The target is a peptidyl-prolyl cis-trans isomerase from Acereae; the sequence shown may be one domain of it.

Target sequence: MGKTSEKVQGSENIEEKTSEKVNPRVFFDLNIGGHPTGRLVIELFVDTTPIIAENFQALCTSEKGIGRNRMPLHYKGTIFHRMIPSSAFIGGDLTDFNGLGGESIYGDSFADENFVNKHTGPGILSMANTGPDFNDSQFLISNAKNEWLDGTNVVFGQVIEGFDVMKAVEKVGSISSLTSKPVMVANCGQLS

Starting nanobody sequence: QVQLQESGGGLVQAGGSLRLSCAASGSITSDNNFGWYRQAPGKEREFVAGILSNGKTHYADSVKGRFTISRDNAKNTVYLQMNSLKPEDTAVYYCAVARPGRGLIYLLLPDDYKYWGQGTQVTVSS

This is the structural model for those sequences.
């Protein structure tokens, strides 16, 4: 499928020659209550959401350094500040660590890239925007089919390993959205 | 000071319909997000439906397809149309104004809300 050598026009030619690129994989090593619990491996959908995927990937590697808010552009040390059993885990506030902050590698925020990917089930990653076209670093990981978020929160990736770790995270979530024990990204980065 | 006044509750036969209204006053604006919750005797408040300022909605699975939340920003009023009512829908229904938050996922829990109405009783008889 896609013998795409037939159309050679402007910038599109560049895309056709690299169609075999594999979506990148990043990881979070999670601590629950100060104890190492395991690793989430996350595939980033560069093929459909390259702008958001680059943001998330760079925040995993810290390659962009210090942001405008004088905080590292890095998920390491951030917490899942909101954990809703049977719904979603929300994290990525790298400026305030409490859900009130965040910053992207592009500045304070950036636009919704597209809504082509859907919230199809557990493990789907999407941006936790503050409103239309206001994405920063905060994200959510679904732990259910959240189709009601389609068209509102941009889907950009999925967990491909560590569903046992996701279950452990869910057990410490609470009905009040606060966790009974802190869940922290103890380490993060890119896998080749 | 914010006031939320629910109305439209009452006694209805199973299969019937009711429309709840929630009139908001005080510092509440069209930028606020709202939810409907219900509480049956001996149970905790549970989410029923939520609506964002931009009109996006979400429903609890138990009411999806039967209940519709809507808003009239000119009247500062939120509605809950309840069709095909069942005895299990019997509860006190509360309207609430949400704290600032990041979309529909921030309407799902009682701690997401800063102002609550007094509630209106809905009783569905078999």
């Amino acid at each position: 499928m896609g013998k795409t050598s037939e159309k050679v026009q402007g910038s599109e030619n560049i895309e056709e020659k690299t169609s075999e690129k594999v979506n990148p994989r990043v990881f979070f090593d999670l601590n629950i209550g100060g104890h190492p619990t395991g690793r989430l491996v996350i595939e980033l959908f560069v093929d459909t959401t390259p702008i958001i995927a680059e943001n998330f990937q760079a925040l995993c590697t810290s390659e962009k350094g210090i942001g405008r808010n004088r905080m590292p552009l890095h998920y390491k040390g951030t917490i899942f500040h909101r954990m809703i059993p049977s719904s979603a885990f929300i994290g990525g506030d790298l400026t305030d660590f409490n859900g009130l902050g965040g910053e992207s590698i592009y500045g304070d925020s950036f636009a919704d890239e597209n809504f082509v990917n859907k919230h199809t089930g557990p493990g789907i990653l999407s941006m936790a925007n503050t409103g239309p076209d206001f994405n920063d670093s905060q994200f959510l990981i679904s732990n259910a089919k959240n189709e009601w978020l389609d068209g509102t929160n941009v889907v950009f990736g999925q967990v491909i390993e560590g569903f046992d770790v996701m279950k452990a995270v869910e057990k410490v979530g609470s009905i009040s959205s606060l966790t009974s024990k802190p869940v922290m990204v103890a380490n993060c980065g890119q896998l080749s | 000071q914010v006031q939320l006044q629910e109305s439209g509750g009452g006694l209805v036969q199973a299969g019937g319909s009711l429309r709840l209204s929630c009139a908001a006053s005080g510092s509440i604006t069209s930028d606020n997000n709202f939810g409907w919750y219900r509480q049956a005797p001996g149970k905790e408040r549970e989410f029923v439906a939520g609506i964002l300022s931009n009109g996006k909605t979400h429903y609890a699975d138990s009411v999806k397809g039967r209940f519709t939340i809507s808003r009239d920003n000119a009247k500062n009023t939120v509605y809950l149309q309840m069709n095909s009512l069942k005895p299990e829908d019997t509860a006190v229904y509360y309207c609430a104004v949400a704290r600032p938050g990041r979309g529909l996922i921030y309407l799902l829990l009682p701690d997401d809300y800063k102002y609550w109405g007094q509630g209106t009783q809905v009783t569905v008889s078999s």

Every structure and every outcome described here is computed by a model, not measured at the bench, so none of it should be taken as experimental evidence of binding.

The first variant is R102I, in CDR3, the binder's third variable loop (residues are numbered sequentially along each chain). The substitution is predicted to be harmful, and the starting design remains the incumbent. The binder's R102 forms a salt bridge, a contact between opposite charges, with the target's D136. Its side chain also hydrogen-bonds to the backbone of the target's G101 and A128, and it rests against A128, N129, T130 and Q138. I102 keeps only a backbone-to-backbone hydrogen bond with T130. The likely reason is that isoleucine has neither the charge nor the hydrogen-bonding groups to replace what arginine does here.

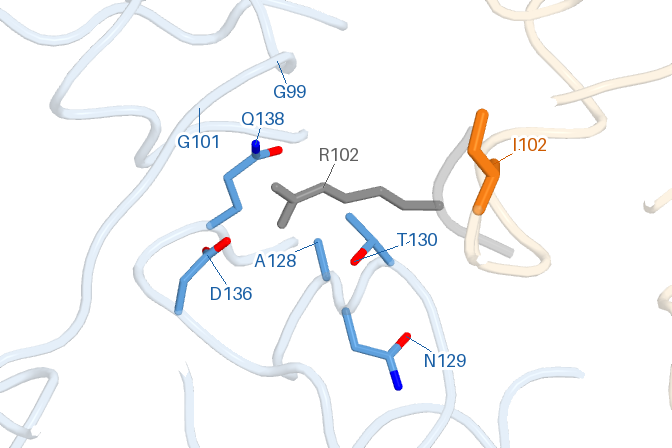
R102I on the binder, old side chain gray and new one orange, with target residues G99, G101, A128, N129, T130, D136 and Q138 in blue. Here and below, any dashes link polar atoms that lie close in one sampled model; some don't hold up in repeat predictions, and the text doesn't count them.

Next comes L104Y, two positions along the same loop. This substitution is predicted to be very harmful, so the incumbent stays. In the incumbent, L104 lies against the target's W148. With tyrosine there, the model no longer settles on a trustworthy arrangement of the two proteins, so there are no new contacts to interpret. Tyrosine is bulkier than leucine and carries a polar hydroxyl, and either feature may suit this spot poorly.

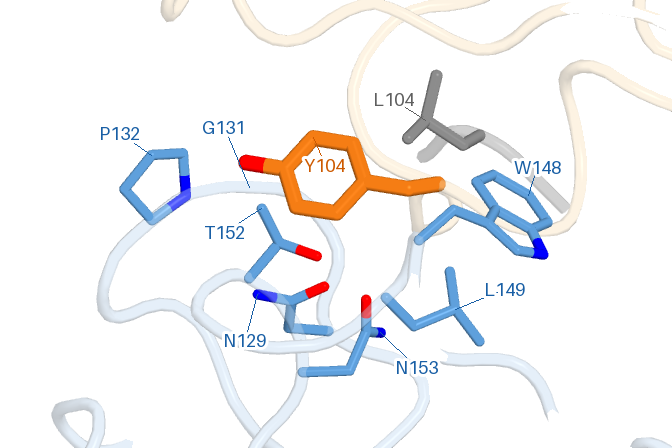
L104Y on the binder, with target residues N129, G131, P132, W148, L149, T152 and N153.

K56T/Y106R pairs a substitution in CDR2, the second variable loop, with one in CDR3. Together they are predicted to be very harmful, and neither is carried forward. Before the change, K56 only grazes the target's G151 and T152, while Y106 packs against R82 and I90. Afterwards the model gives no reliable placement. An arginine at 106 would bring a positive charge towards the target's own positively charged R82, a plausible source of trouble, but the pair cannot show which substitution does the damage.

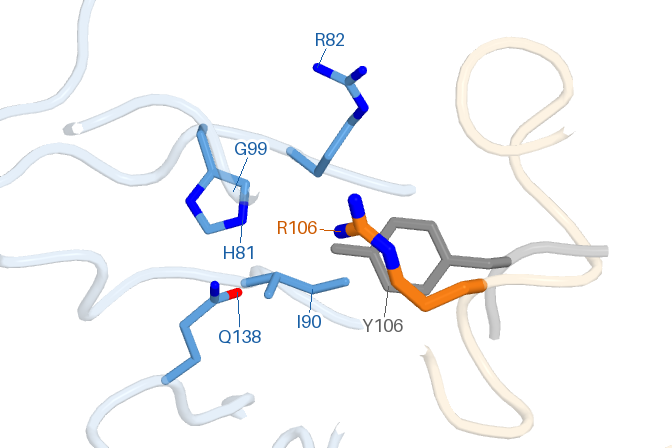
Y106R on the binder, with target residues H81, R82, I90, G99 and Q138.

T57S/P110S again spans CDR2 and CDR3. The pair is predicted to be harmless, with no real difference from the incumbent, which stays in place. Neither T57 nor P110 holds a steady contact with the target, and neither serine gains one, which fits the flat result. Some neighbors do rearrange: R102 gives up its hydrogen bonds to the backbone of the target's G101 and A128 and takes a backbone-to-backbone one with T130, while L104 reaches T152 and L109 reaches R82.

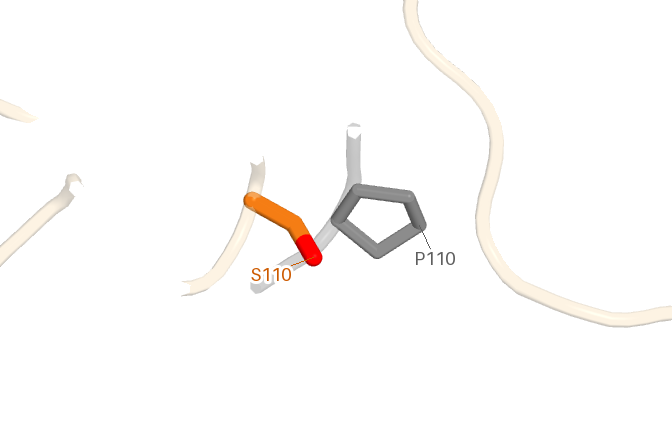
P110S on the binder, with no target residue close enough to be drawn.

The next variant, D112E, changes one acid for another near the end of CDR3. It is predicted to be helpful, and it becomes the new incumbent. D112 makes a salt bridge with the target's R82; E112 keeps that salt bridge and also packs along R82. Glutamate has the same charge on a slightly longer side chain, which probably lets it do both. Nearby, L104 now also touches the target's L149 and L109 touches R82, while the side chain of R102 hydrogen-bonds to the backbone of G99 instead of G101 and A128.

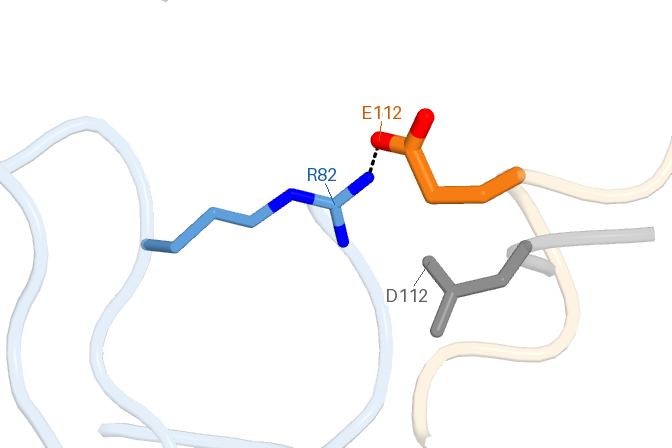
D112E on the binder, with target residue R82.

H58W/L109Q is built on that incumbent, with one substitution in CDR2 and one in CDR3. The pair is predicted to be very harmful, and the incumbent is kept. H58 packs on the target's W148, and L109 sits against R82, I84 and I175. Once both are replaced, the model offers no dependable pose. Glutamine would place a polar amide beside two isoleucines, which may be costly, yet the enlarged ring at 58 could equally be at fault.

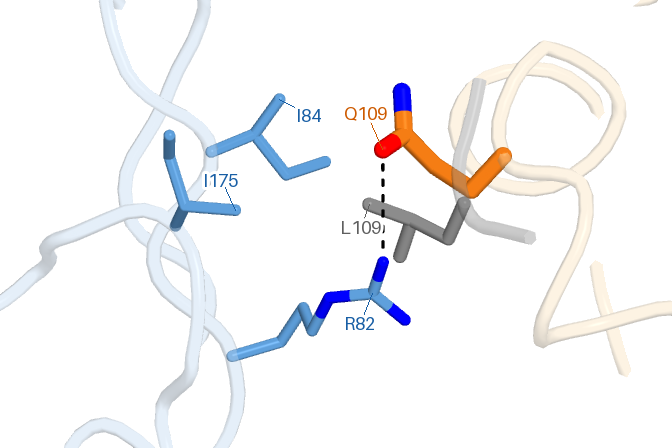
L109Q on the binder, with target residues R82, I84 and I175.

L108N swaps a greasy side chain for a polar one in CDR3. It is predicted to be harmless, about level with the incumbent, and is not carried forward. L108 packs on the target's W148, whereas N108 has no steady contact at all. Elsewhere, I105 picks up A88 and L140, but L109 loses I175, E112 no longer packs on R82, and R102 comes close to R82, a like charge. The gains and losses may roughly cancel, which would make the leucine's contact with W148 dispensable.

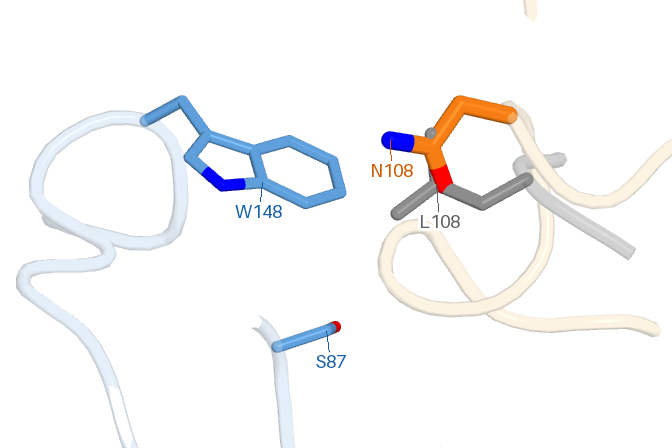
L108N on the binder, with target residues S87 and W148.

L109R/P110L alters two neighbors in CDR3. This variant is predicted to be very harmful, and the incumbent stands. L109 rests on the target's R82, I84 and I175, and P110 now touches I175 too. With both replaced, the model finds no convincing pose. Arginine at 109 would set a positive charge near R82 and among hydrophobic residues, a likely problem, though the contribution of P110L cannot be separated.

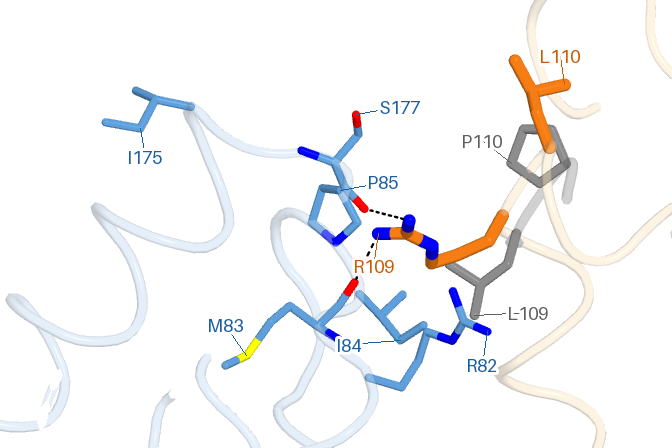
L109R and P110L on the binder, with target residues R82, M83, I84, P85, I175 and S177.

L109F tests the same position alone, and with a side chain that is still hydrophobic. Even so, it is predicted to be very harmful, and the incumbent remains. F109 touches the target's R82, I84, I90 and S177 but gives up I175. The whole pose shifts, and three neighbors lose contacts: L104 with L149, P110 with I175, and D111 with S176. The larger aromatic ring probably does not fit the space that leucine fills.

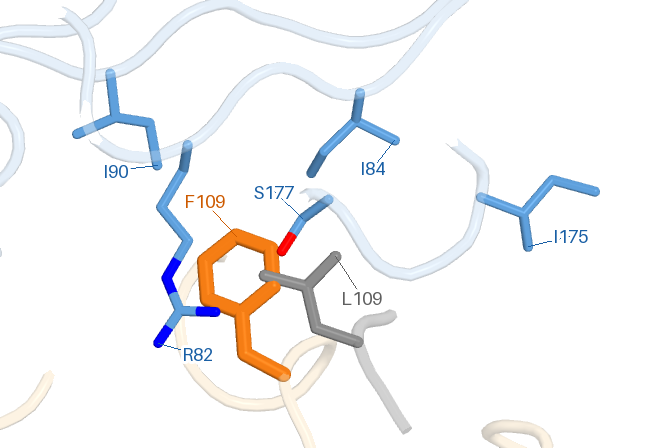
L109F on the binder, with target residues R82, I84, I90, I175 and S177.

L52I/N54S makes two conservative changes in CDR2. The pair is predicted to be helpful, and both substitutions enter the new incumbent. The contacts do not explain why. Residue 52 has no steady contact with the target before or after, and residue 54 merely brushes the target's P132 in both versions. Nor can the pair show whether one substitution or both are responsible.

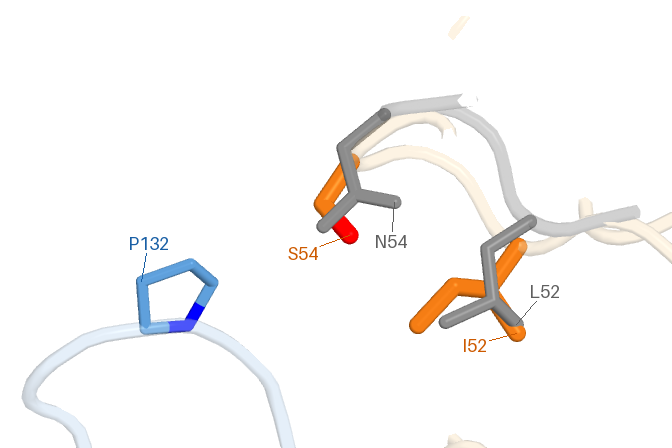
L52I and N54S on the binder, with target residue P132.

G103S/L109P changes two CDR3 positions at once. It is predicted to be very harmful, leaving the incumbent in place. G103 lightly touches the target's N129 and T130, and L109 has its usual contacts with R82, I84 and I175. The variant has no pose the model trusts. Proline is smaller than leucine and stiffens the backbone, so it may disturb the loop, but G103S changes alongside it and the blame stays shared.

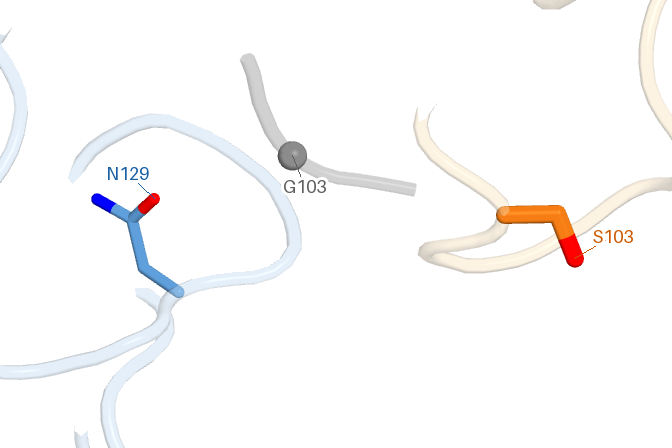
G103S on the binder, with the variant laid onto the earlier design's pose and target residue N129 drawn.

R102W/Y106M replaces two of the loop's larger side chains. The pair is predicted to be very harmful, so the incumbent is unchanged. The side chain of R102 hydrogen-bonds to the backbone of the target's G99, and Y106 hydrogen-bonds to H81 and packs on I90. W102 finds new neighbors in G131, P132 and T152 and a backbone-to-backbone hydrogen bond with T130, but M106 holds no steady contact. Methionine lacks tyrosine's hydroxyl, which probably accounts for the lost bond to H81. How much each substitution costs is not resolved.

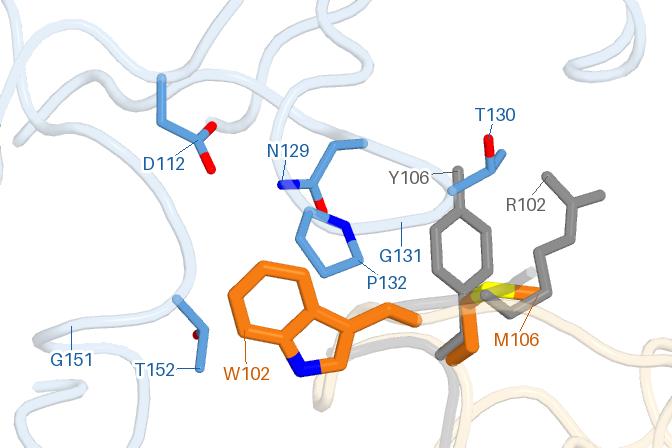
R102W and Y106M, with the old binder laid onto the new pose and the target's D112, N129, T130, G131, P132, G151 and T152 drawn.

G101P, on the binder's own G101, is a single change in CDR3. It is predicted to be harmless, neither clearly better nor worse, and the incumbent carries on without it. Glycine at this position just brushes the target's T130, and so does proline. With so little contact to gain or lose, a flat outcome is unsurprising.

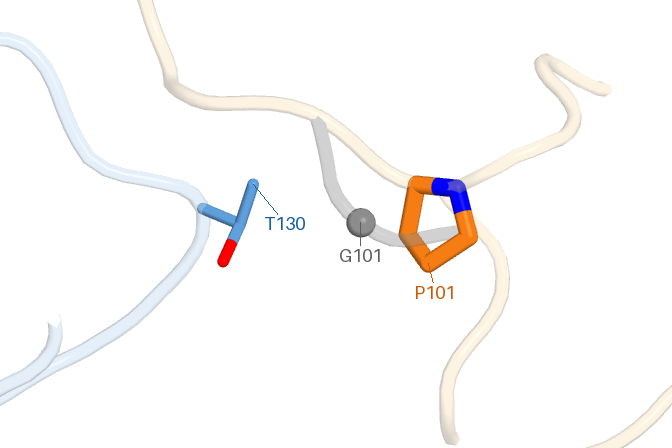
G101P on the binder, with target residue T130.

G103T/L104M alters adjacent residues in CDR3. Together they are predicted to be helpful, and both join the new incumbent. G103 only skims the target's N129 and T130. T103 packs on A128, its side chain hydrogen-bonds to N129 and N153, and its backbone bonds to that of N129. M104 retains leucine's contacts with W148, L149 and T152. K56 also gains a hydrogen bond to the backbone of W148. Threonine's hydroxyl, absent in glycine, is the plausible source of the new side-chain bonds, though the two substitutions are not tested apart.

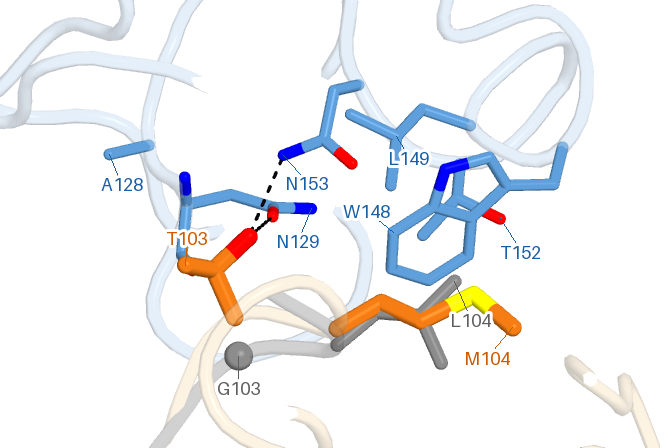
G103T and L104M on the binder, with target residues A128, N129, W148, L149, T152 and N153.

G101N/D111S is the next CDR3 pair. It is predicted to be very harmful, and the incumbent holds. In the incumbent, D111 forms a salt bridge with the target's R82 and hydrogen-bonds to S177; S111 hardly reaches R82. N101 adds a backbone-to-backbone bond with G131, but K56 loses its hydrogen bonds to W148 and T152, and T103 loses A128. Serine carries no charge to pair with R82, a likely part of the cost, although G101N may contribute.

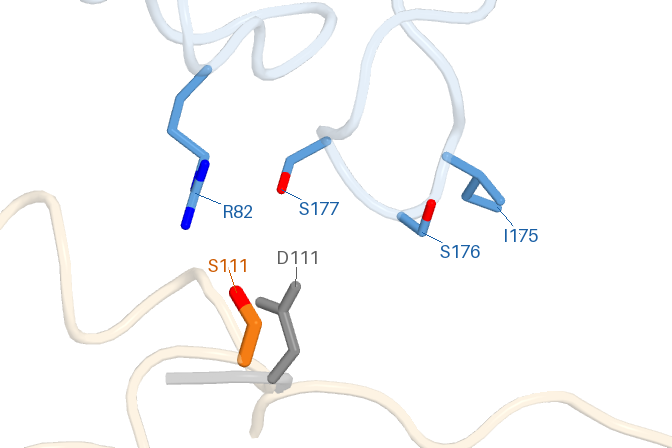
D111S on the binder, with target residues R82, I175, S176 and S177.

T103L revisits position 103 by itself. It is predicted to be very harmful, and threonine stays in the incumbent. L103 still packs on the target's A128, N129 and T130, but every hydrogen bond from this residue to N129 and N153 is gone. So are K56's bond to the backbone of W148, R102's to the backbone of G99 and Y106's to H81. Leucine has no polar group to offer N129 and N153, so added hydrophobic contact apparently does not compensate.

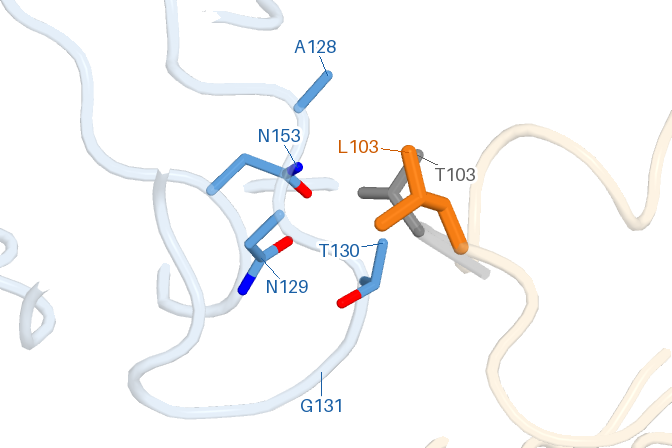
T103L on the binder, with target residues A128, N129, T130, G131 and N153.

L109E puts an acid where the leucine sits. It is predicted to be very harmful, and the incumbent is retained. E109 does form a salt bridge with the target's R82 and still touches I84 and I175. Meanwhile D111 loses its hydrogen bonds to S177. A charged group beside two isoleucines is probably unfavorable, and R82 already has acidic partners in D111 and E112.

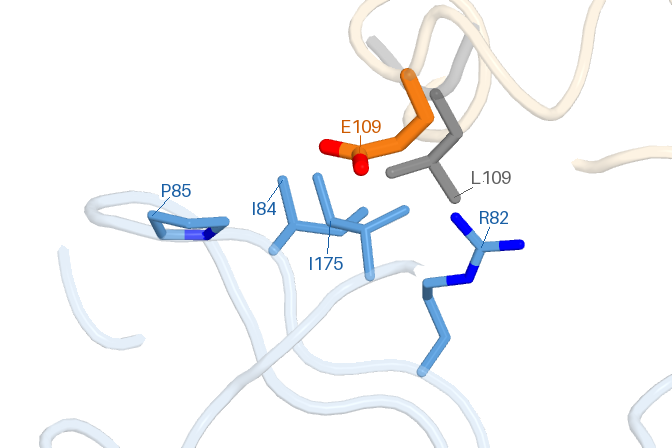
L109E on the binder, with target residues R82, I84, P85 and I175.

The best design overall therefore carries D112E, L52I, N54S, G103T and L104M, and is predicted to be a large improvement on the starting nanobody.

Final nanobody sequence: QVQLQESGGGLVQAGGSLRLSCAASGSITSDNNFGWYRQAPGKEREFVAGIISSGKTHYADSVKGRFTISRDNAKNTVYLQMNSLKPEDTAVYYCAVARPGRTMIYLLLPDEYKYWGQGTQVTVSS

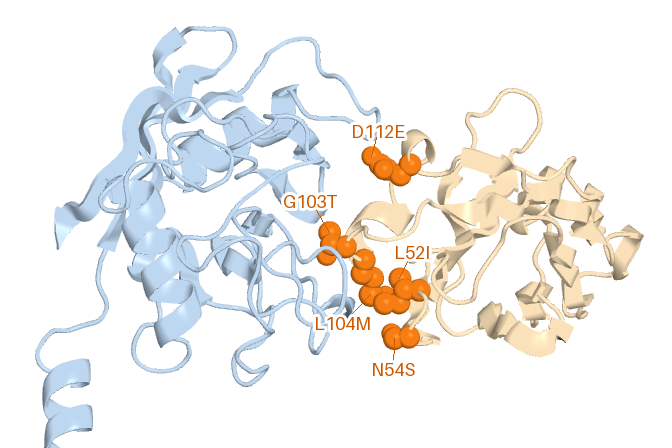
The whole final complex, target pale blue and binder pale orange, with the side chains that differ from the start as orange spheres.

What this target wants, as far as the predictions go, is a CDR3 that mixes hydrophobic and polar contacts in specific places. Position 109 is the most demanding: they favor leucine against I84 and I175, and phenylalanine and glutamate each fail there alone. Glutamine, arginine and proline fail too, but only in company. At 104, a flexible hydrophobic side chain, leucine or methionine, suits W148 and L149, while tyrosine does not. At 103, threonine is favored for its hydrogen bonds to N129 and N153; leucine loses them.

Around R82 the predictions favor acids: glutamate at 112 and, less certainly, aspartate at 111, whose only replacement came with another change. Arginine at 102 is preferred to isoleucine. Tyrosine at 106 looks valuable for H81 and I90, but both of its replacements were tested in pairs. K56, H58 and I105 also make contacts in the final model, yet none has been tested alone, and I105 not at all.

Position 108 tolerates asparagine and 101 tolerates proline, so neither seems to carry much of the interface. The benefit of I52 and S54 remains unexplained. The things to avoid are polar, charged or oversized side chains at 109, loss of the polar groups at 102 and 103, and the assumption that a new contact, even a salt bridge, repays the ones it displaces.